Substitutions in a minibinder against a DUF2958 domain-containing protein

The target is a DUF2958 domain-containing protein from Sphingomonadaceae, possibly a single domain of it.

Target sequence: MIVLTPTARFALRANHINRRAAAERRQFEPDPTPVIKFFNPLGAQTWLATELADDDDAVWGLADLGFGCPEVGPWSLSELSSIRLPFGMSIEIDQNFSSGVPISVWAAWSRRTG

Starting binder sequence: EKRKYLSERSLKKIYENTLEYIGKEGFSFAKKLKGSGMSDEDILKFAEKLYDIAKEQFEELYPEFKEQ

Modelled complex:
């Protein structure tokens, strides 16, 4: 089960609010750094999250599913939590993840390596 | 109604990638852990067992992905 820490949740929500504020002011879309990383411990898939919607379930960011075509867009935390892997494993949070690199740079890197 | 963002096709590809990873990394991990005290044949058998278990578990979890 994926459970966000209060700190991670707050940061994801703040980024979502900032994006809405920028849109209302007709400014360029913000390019935040990823807050949290989810990954398949038995594979190549990673999800880098930057925003959390008002429903506390829809997440925005970059999904690199290992197929050479990284996707920006929403996914569901509950849907990620429902993925079952062999040996009783599931999608995990990278507890040691930290990044000062904007999500757009991650997307460019993902396309080069895919 | 709850929004679904992962397609069946994408989920199947995730499982295929996971099996490939286990096959590649399982052998490498087994070789490092066993060191020079085990034959390459025994290391390969251990890695093949991990792969077979993972494949069997996937087929139980998602029988619709099972090849005919």
């Amino acid at each position: 089960m994926i459970v966000l820490t209060p700190t991670a949740r707050f940061a994801l929500r703040a980024n979502h609010i900032n994006r809405r504020a920028a849109a209302e002011r007709r400014q360029f879309e913000p390019d935040p750094t990823p807050v949290i990383k989810f990954f398949n411990p038995l594979g190549a898939q990673t999800w880098l999250a930057t925003e959390l919607a008002d429903d506390d379930d829809a997440v925005w960011g970059l999904a690199d599913l290992g197929f050479g075509c990284p996707e920006v867009g929403p996914w569901s935390l509950s849907e990620l939590s429902s993925i079952r892997l062999p040996f009783g494993m599931s999608i995990e949070i990278d507890q040691n993840f930290s990044s000062g690199v904007p999500i757009s740079v991650w997307a460019a890197w993902s396309r080069r390596t895919g | 109604e709850k929004r679904k963002y992962l397609s069946e096709r994408s989920l199947k590809k995730i499982y295929e990638n996971t099996l490939e990873y286990i096959g590649k990394e399982g052998f490498s991990f087994a070789k490092k852990l066993k060191g020079s005290g085990m034959s390459d044949e025994d290391i390969l058998k251990f890695a093949e067992k991990l792969y077979d278990i993972a494949k069997e578990q996937f087929e139980e979890l998602y029988p619709e992905f099972k090849e005919q």

All structures and outcomes here are computed predictions, and none has been checked by experiment.

1. Entry for Y21H+L50M+A54L: a predicted regression from the baseline, which is the starting binder. In that design, Y21 on helix 1 rests against target L42 and G43. On helix 2, L50 meets target F87, and A54 meets target P86 and F87. The candidate cannot be placed reliably, so its contacts are unknown. Leucine may be too bulky for the space alanine occupies, but the three substitutions cannot be judged separately. The baseline stands.

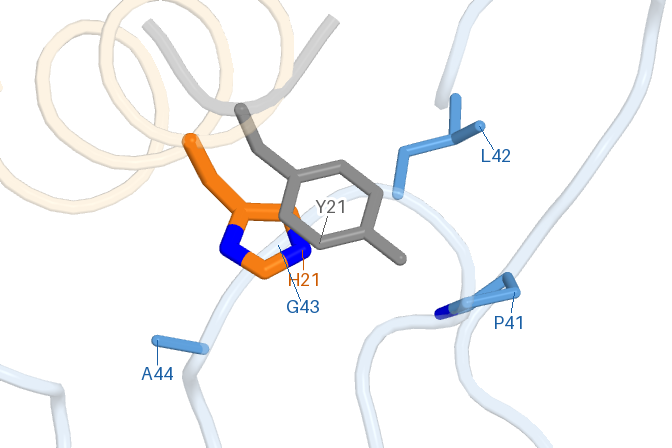
Y21H beside target P41, L42, G43 and A44, with the old side chain in gray, the new one in orange and target residues in blue. Dashes in these pictures mark polar contacts in a single prediction; the discussion ignores those that don't recur across predictions.

2. Predicted binding verdict for E1S+L50M: improved. At the tip of the binder's N-terminal loop, E1 has no lasting contact, whereas S1 grazes target D55. Removing a negative charge near that aspartate may help. M50 only brushes target F87, a looser contact than leucine makes. Elsewhere, binder R9 gains contact with target F67, and binder K13 reaches target G66 and hydrogen-bonds to its backbone. Neither substitution can take the credit alone, and both enter the baseline.

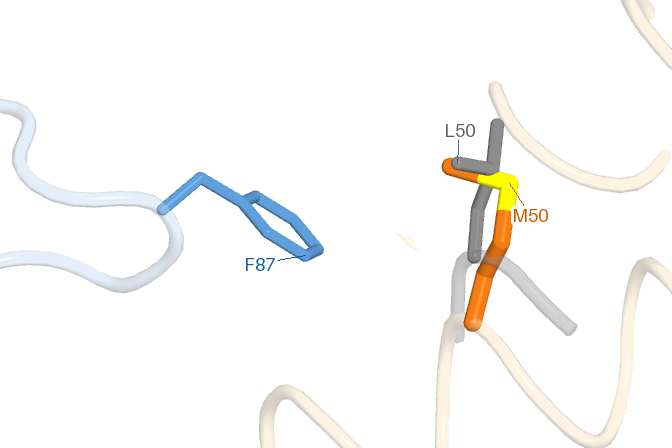
L50M next to target F87.

3. The modelled binding outlook for R3N is positive. In the binder's N-terminal loop, R3 only skims target E79, while the shorter, neutral N3 settles against it. Neighboring binder K4 also gains a backbone hydrogen bond to that glutamate. Arginine might seem the natural partner for an acid, but a compact side chain apparently lets the loop sit closer. R3N is carried forward.

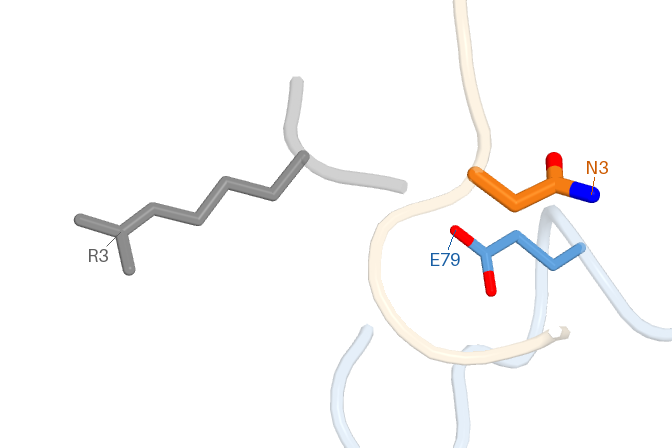
R3N near target E79, with the old binder laid onto the new pose.

4. S10T+E25M+F58I is predicted to make the binder bind the target better. On helix 1, S10 and E25 have no persistent contacts, whereas T10 lightly touches target L65 and M25 lightly touches target L42. Both add nonpolar surface beside a leucine. On helix 2, F58 covers target L85 and P86, and the smaller I58 keeps only P86.

The interface also shifts elsewhere. Binder I22 gains target F87, and binder N3 leaves target E79 to hydrogen-bond with target D55 and D57. Binder K4 loses its bond to E79, and binder I14 loses target W47. The gain cannot be assigned to any one substitution, and all three join the baseline.

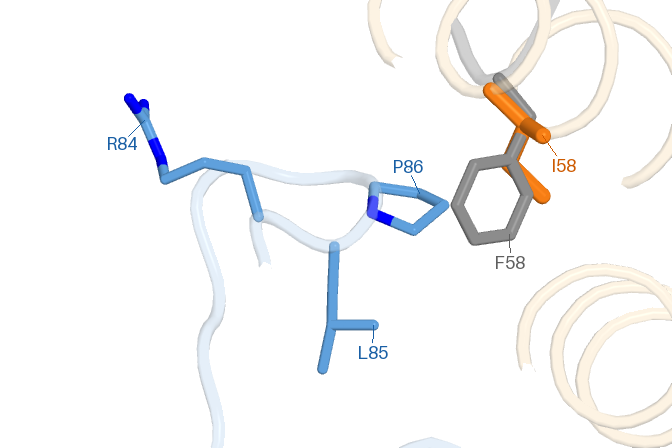
F58I beside target R84, L85 and P86.

5. The expected effect of Y15S+T18Y+Q57E is much weaker binding. In the baseline, Y15 on helix 1 hydrogen-bonds to the backbone of target R84, and T18 bonds to target N40 while touching target L42 and P86. Q57 on helix 2 lies against target P86 and bonds to the backbone of target F87. No reliable pose emerges for the candidate. Serine may be too short, tyrosine too large, and glutamate lacks glutamine's side-chain hydrogen-bond donor, so any of them could contribute. None is kept.

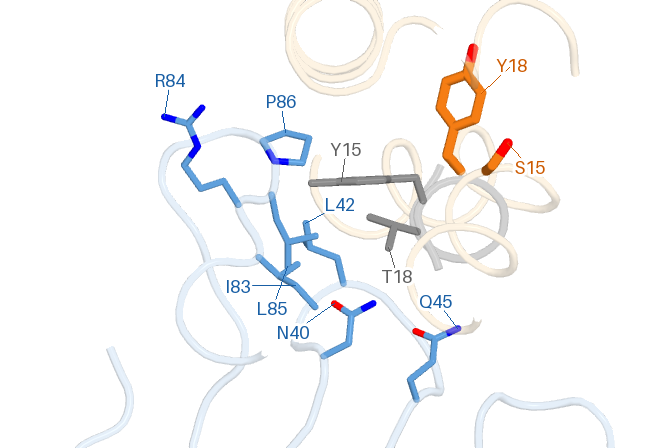
T18Y and Y15S among target N40, L42, Q45, I83, R84, L85 and P86.

6. Entry for L11F+I14T+N17D: a large predicted regression from the baseline. All three sit on helix 1. F11 contacts target I83 more fully than L11 does, and T14 keeps isoleucine's contact with target Q45 while adding a hydrogen bond. D17 retains asparagine's bond to the backbone of target A44 and lies against target G43 and Q45, but no longer bonds to Q45.

Further away, binder N3 loses its bonds to target D55 and D57, and binder Y5 loses its backbone bond to target E79. The local gains seem not to repay these losses, and the baseline is unchanged.

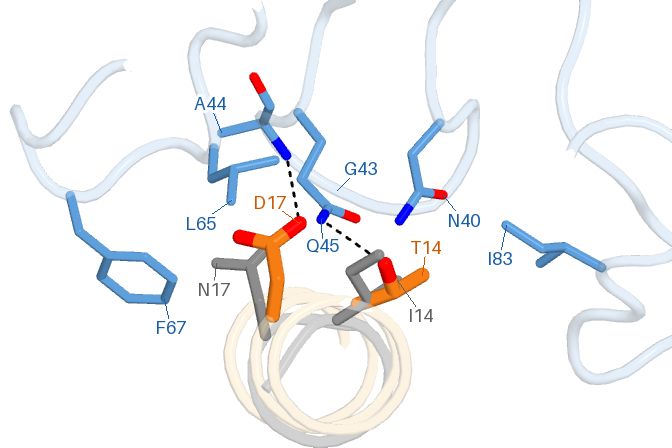
N17D and I14T with target N40, G43, A44, Q45, L65, F67 and I83.

7. Predicted binding verdict for Y5D+L6A: worsened. In the baseline loop, Y5 lies across target strand residues P74, W75 and S76, and L6 rests against target E79 and I83. Both bond to E79 through their backbones. Neither D5 nor A6 holds any consistent contact, plausibly because they remove nonpolar bulk and put an acid near an acidic patch. Binder N3 also releases target D55 and D57, and binder K13 releases target F67. Binder L11 and I14 gain target I83 and W47 respectively, but the candidate is dropped.

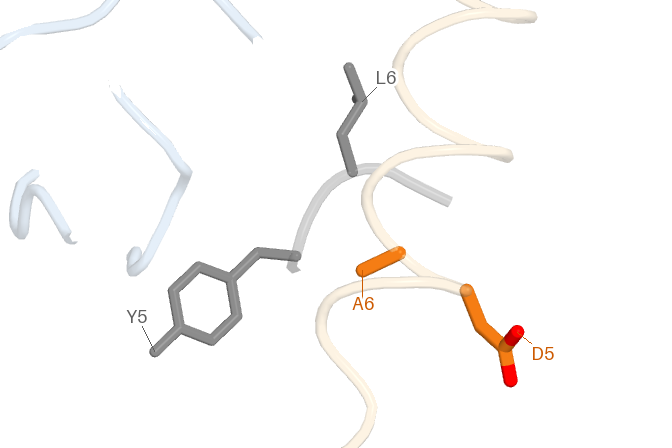
Y5D and L6A, with the old binder laid onto the new pose and only binder residues drawn.

8. The modelled binding outlook for Y21T+A54G is positive. On helix 1, T21 preserves tyrosine's contacts with target L42 and G43, so these do not require a ring. On helix 2, A54 meets target P86 and F87, while G54 only grazes P86. Binder M25 now sits firmly against target L42 and binder L61 gains target P86, although binder T18 loses it. Smaller side chains may let the helices settle more closely around these target loops, which would also fit the result with A54L in candidate 1. The pair enters the baseline, its separate effects unresolved.

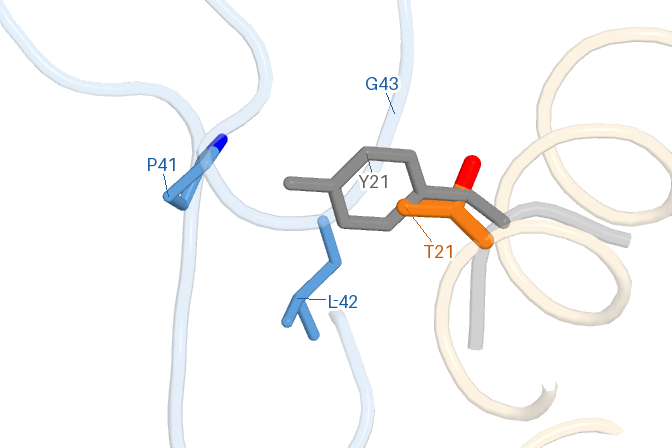
Y21T beside target P41, L42 and G43.

9. Y5F+Q57W is predicted to make the binder bind the target worse. F5 reproduces tyrosine's contacts with target P74, W75, S76 and E79. W57 spreads over target P86, F87 and G88 but gives up glutamine's hydrogen bond to the F87 backbone. Binder M50 loses target F87, and binder L61 loses target L85 and P86, while binder Y15 gains L85 and binder Y62 bonds to the backbone of target R84. The disruption along helix 2 makes tryptophan the likelier cause, though it is not tested alone. Neither substitution is kept.

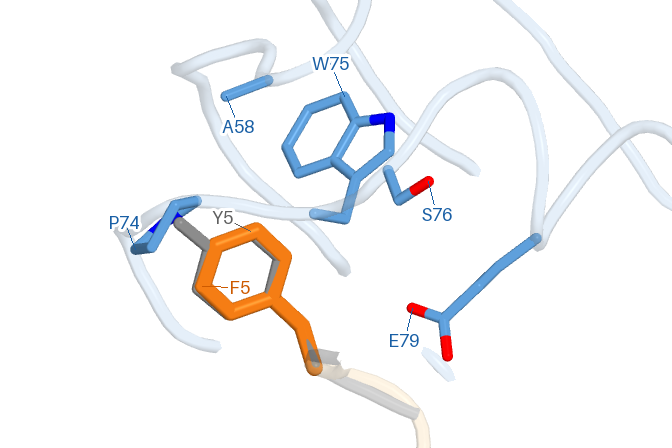
Y5F with target A58, P74, W75, S76 and E79.

10. The expected effect of K4L+L6H is much weaker binding. In the baseline loop, K4 brushes target E79, and L6 contacts target E79 and I83 and makes a backbone bond to E79. L4 and H6 keep none of this. Binder N3 also loses target D55 and D57, and binder Y5 loses its bond to E79. Histidine may be a poor fit for leucine's site, and losing lysine's charge near the acids could add to the cost. Binder T21 gains a bond to the backbone of target L42, but the baseline stands.

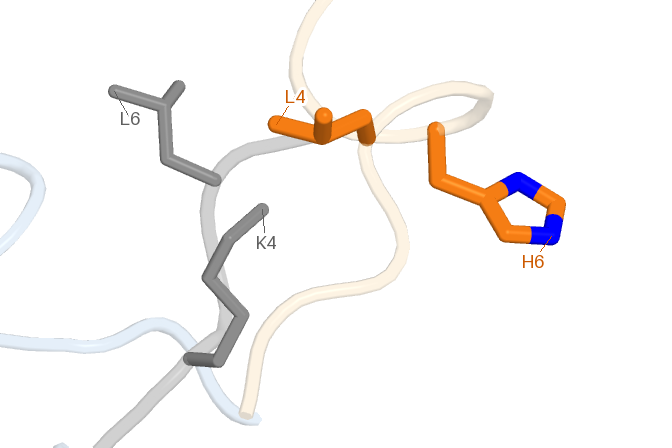
L6H and K4L, showing binder residues only, with the old binder laid onto the new pose.

11. Entry for K13I+I14V+Y15L: a predicted regression from the baseline. Along helix 1, I13 adds target L65 to lysine's contact with target F67, and V14 adds target W47 to isoleucine's contact with target Q45. L15 cannot make tyrosine's hydrogen bond to the backbone of target R84 and only skims R84 and L85. Binder T10, N17 and T18 gain contact with target L65, Q45 and P86 respectively, while binder T21, M50 and L61 lose target G43, F87 and P86. These mixed changes point to no clear cause, and the candidate is set aside.

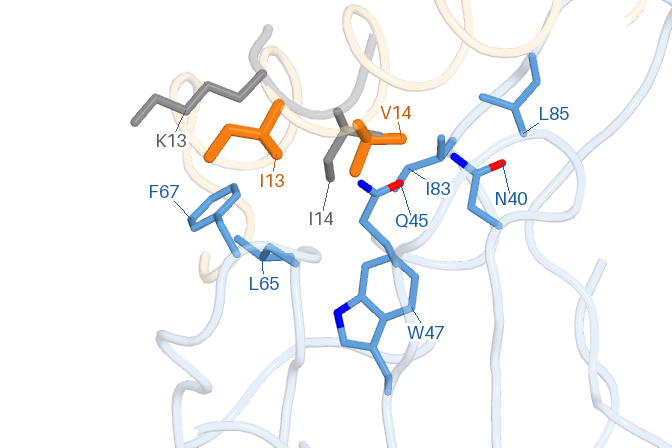
I14V and K13I among target N40, Q45, W47, L65, F67, I83 and L85.

12. Predicted binding verdict for Y5T: worsened. T5 keeps the contact with target W75 and the backbone bond to target E79, and adds hydrogen bonds to E79 and the backbone of target S76. However, it no longer reaches target P74 or lies against S76 as tyrosine does. Since this is the only substitution, it suggests that broad ring coverage of the strand is worth more than extra polar bonds, which must compete with water. Y5 stays in the baseline.

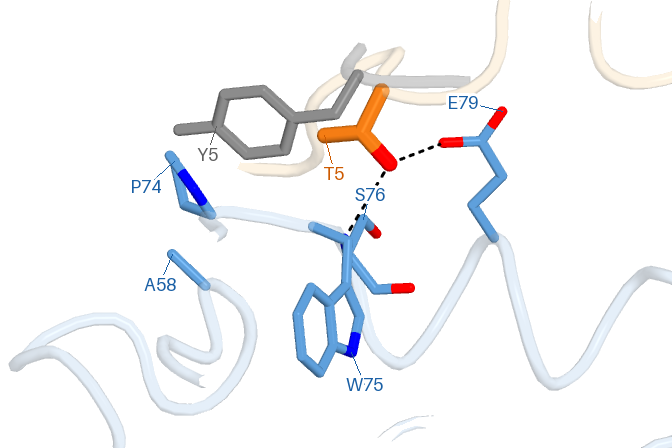
Y5T with target A58, P74, W75, S76 and E79.

13. The modelled binding outlook for Y15L+L61Q is roughly neutral. L15 again gives up the bond to the backbone of target R84, making only slight contact with R84 and L85. On helix 2, L61 spans target R84, L85 and P86, whereas the polar Q61 retains only R84. Binder Y62 gains a hydrogen bond to the R84 backbone and may stand in for Y15. Neither original side chain appears essential, but with no gain the baseline remains.

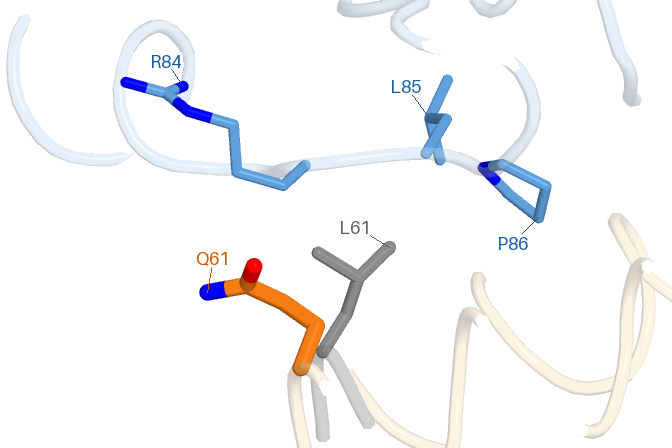
L61Q beside target R84, L85 and P86.

14. Y15L+Q57P is predicted to make the binder bind the target much worse. L15 once more only grazes target R84 and L85, with binder Y62 taking up the bond to the R84 backbone. P57 still touches target P86 but cannot make glutamine's bond to the backbone of target F87. Binder M50 loses F87, and binder L61 loses L85 and P86, although binder T18 gains P86. Because Y15L is tolerated in candidate 13, proline is the likelier cause, perhaps by distorting helix 2 as well as removing the bond. Neither is carried forward.

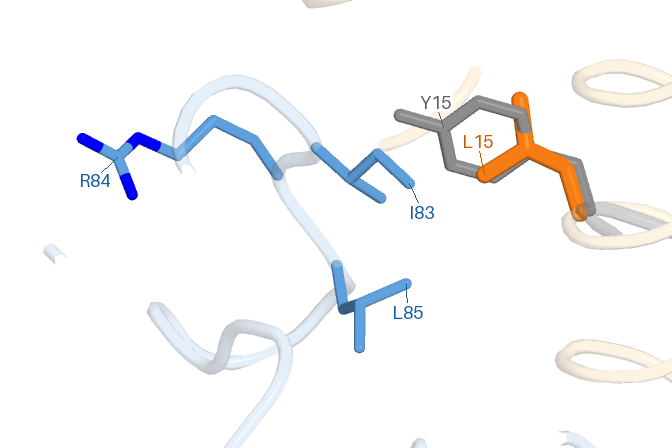
Y15L near target I83, R84 and L85.

15. The expected effect of L6I+K12R is that binding gets neither stronger nor weaker. In the loop, I6 preserves leucine's contact and backbone bond with target E79 but loses target I83. Position 12 on helix 1 stays out of regular contact as either lysine or arginine. A similarly sized aliphatic residue seems sufficient at position 6, even without reaching I83. The baseline keeps L6 and K12.

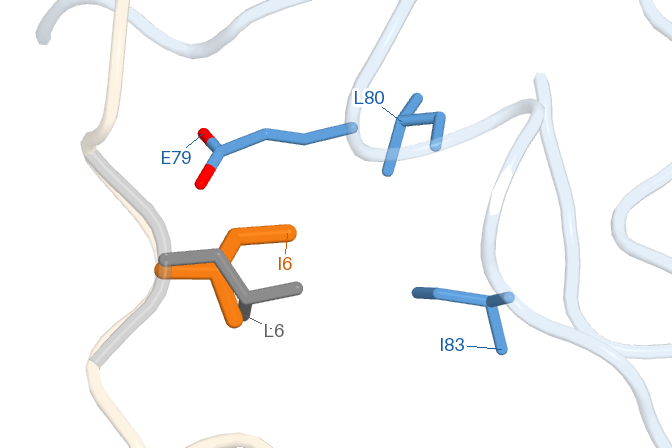
L6I with target E79, L80 and I83.

16. Entry for I14S+I22F: a large predicted regression from the baseline. On the baseline's helix 1, I14 rests against target Q45, and I22 bridges target L42, P86 and F87. The candidate's placement is too uncertain to read contacts from. Serine removes nonpolar bulk at one site, and phenylalanine may overfill the space between target loops at the other, but either explanation is an inference. Both isoleucines stay.

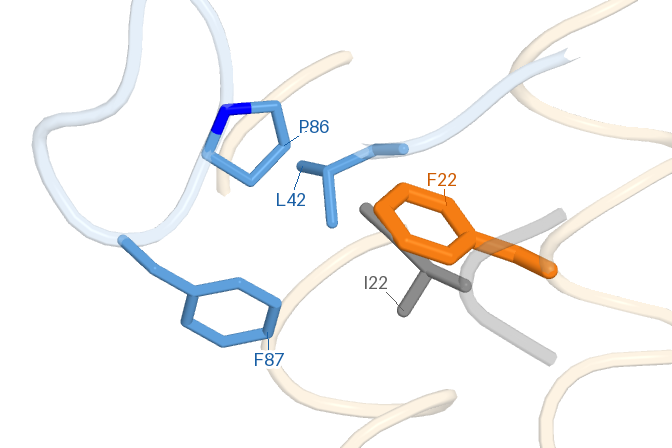
I22F among target L42, P86 and F87.

17. Predicted binding verdict for Y5D+K13V+N17L: greatly worsened. In the baseline, Y5 covers target P74, W75 and S76, K13 lies against target F67, and N17 hydrogen-bonds to target Q45 and the backbone of target A44. The candidate has no dependable pose. Aspartate lacks the ring, valine is shorter than lysine, and leucine's side chain cannot hydrogen-bond, so loop and helix may lose their hold together. The baseline is retained.

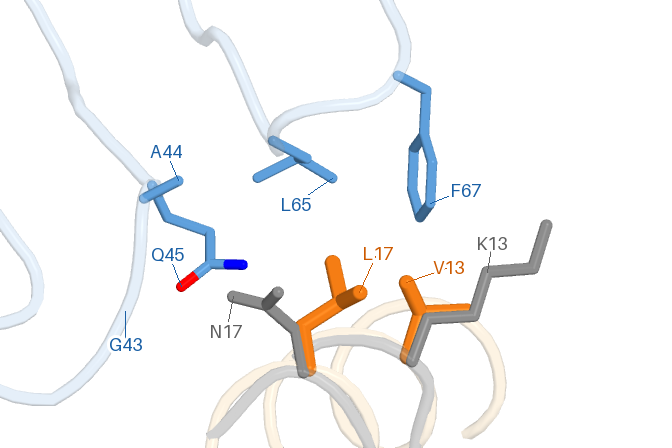
N17L and K13V with target G43, A44, Q45, L65 and F67.

18. The modelled binding outlook for L6K+N17L is strongly negative. K6 keeps leucine's contact and backbone bond with target E79 but loses target I83. L17 abandons asparagine's bonds to target A44 and Q45 and lies against target G66 and F67 instead. Binder N3 trades target D55 and D57 for E79, binder Y5 loses target P74, and binder Y15 gains target L85. Since losing I83 is tolerated in candidate 15, the missing N17 bonds are a plausible cause, though lysine may also unsettle the loop. Neither substitution is adopted.

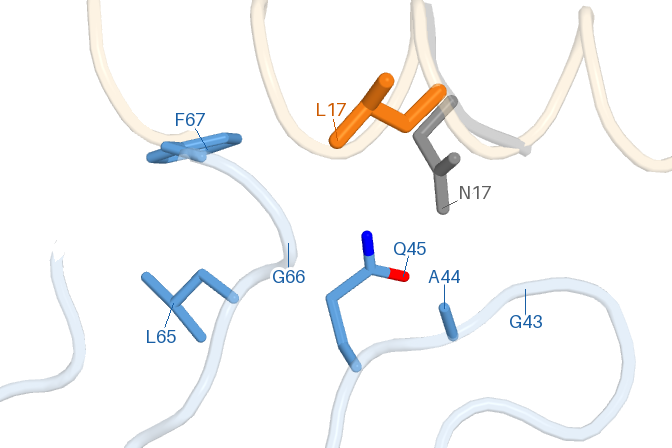
N17L among target G43, A44, Q45, L65, G66 and F67.

19. Y5L+M25G is predicted to make the binder bind the target much worse. L5 keeps tyrosine's contacts with target P74 and W75 and its backbone bond to target E79, but loses target S76. On helix 1, G25 has no side chain to replace methionine against target L42, and glycine may also loosen the helix. Nonpolar coverage shrinks at both sites, and their shares of the loss are unknown. The baseline stands.

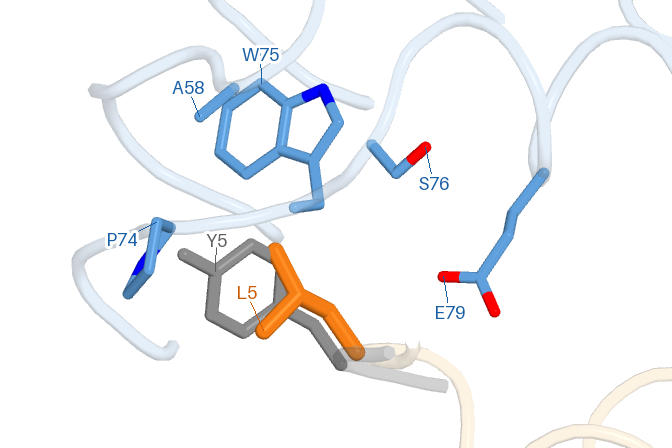
Y5L with target A58, P74, W75, S76 and E79.

The best design overall is candidate 8, which carries E1S+R3N+S10T+Y21T+E25M+L50M+A54G+F58I. It is predicted to bind far better than the starting binder, and its interface is modelled with confidence.

Final binder sequence: SKNKYLSERTLKKIYENTLETIGKMGFSFAKKLKGSGMSDEDILKFAEKMYDIGKEQIEELYPEFKEQ

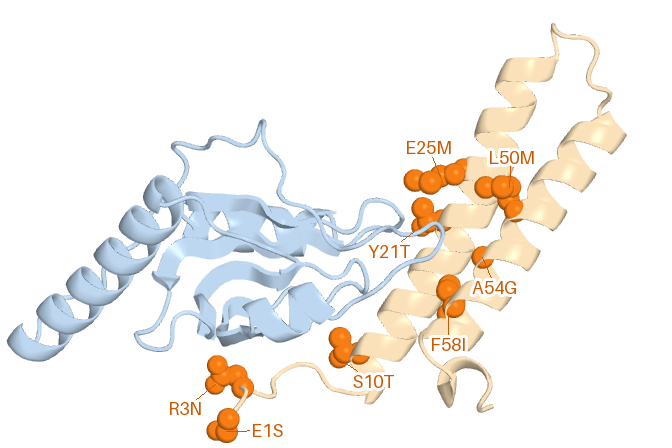
The whole final complex, with the target in pale blue, the binder in pale orange and side chains that differ from the start as orange spheres.

The predictions favor an N-terminal binder loop that lies closely along the target. Asparagine suits position 3, where it bonds to target D55 and D57. An aromatic ring at position 5 covers target P74, W75 and S76, leucine or isoleucine fits position 6, and the backbones at 5 and 6 bond to target E79.

On helix 1, the favored design pairs polar anchors with moderate nonpolar bulk. Binder N17 bonds to target A44 and Q45, and T18 to target N40, while K13 and I14 rest against target F67 and Q45 respectively. Binder T21, I22 and M25 gather around target L42, with I22 also reaching target P86 and F87. On helix 2, the predictions favor nonpolar M50, I53 and I58 around target P86 and F87, a very small residue at 54, and glutamine at 57 to bond to the F87 backbone. Binder Y15 and L61, near target R84, appear more replaceable.

The predictions argue against trading the ring at position 5 for a small polar side chain. With less certainty, because these substitutions come in combinations, they also disfavor replacing N17 or Q57, shrinking positions 6, 14 or 25, putting histidine or lysine at 6, and adding bulk at 18, 22 or 54.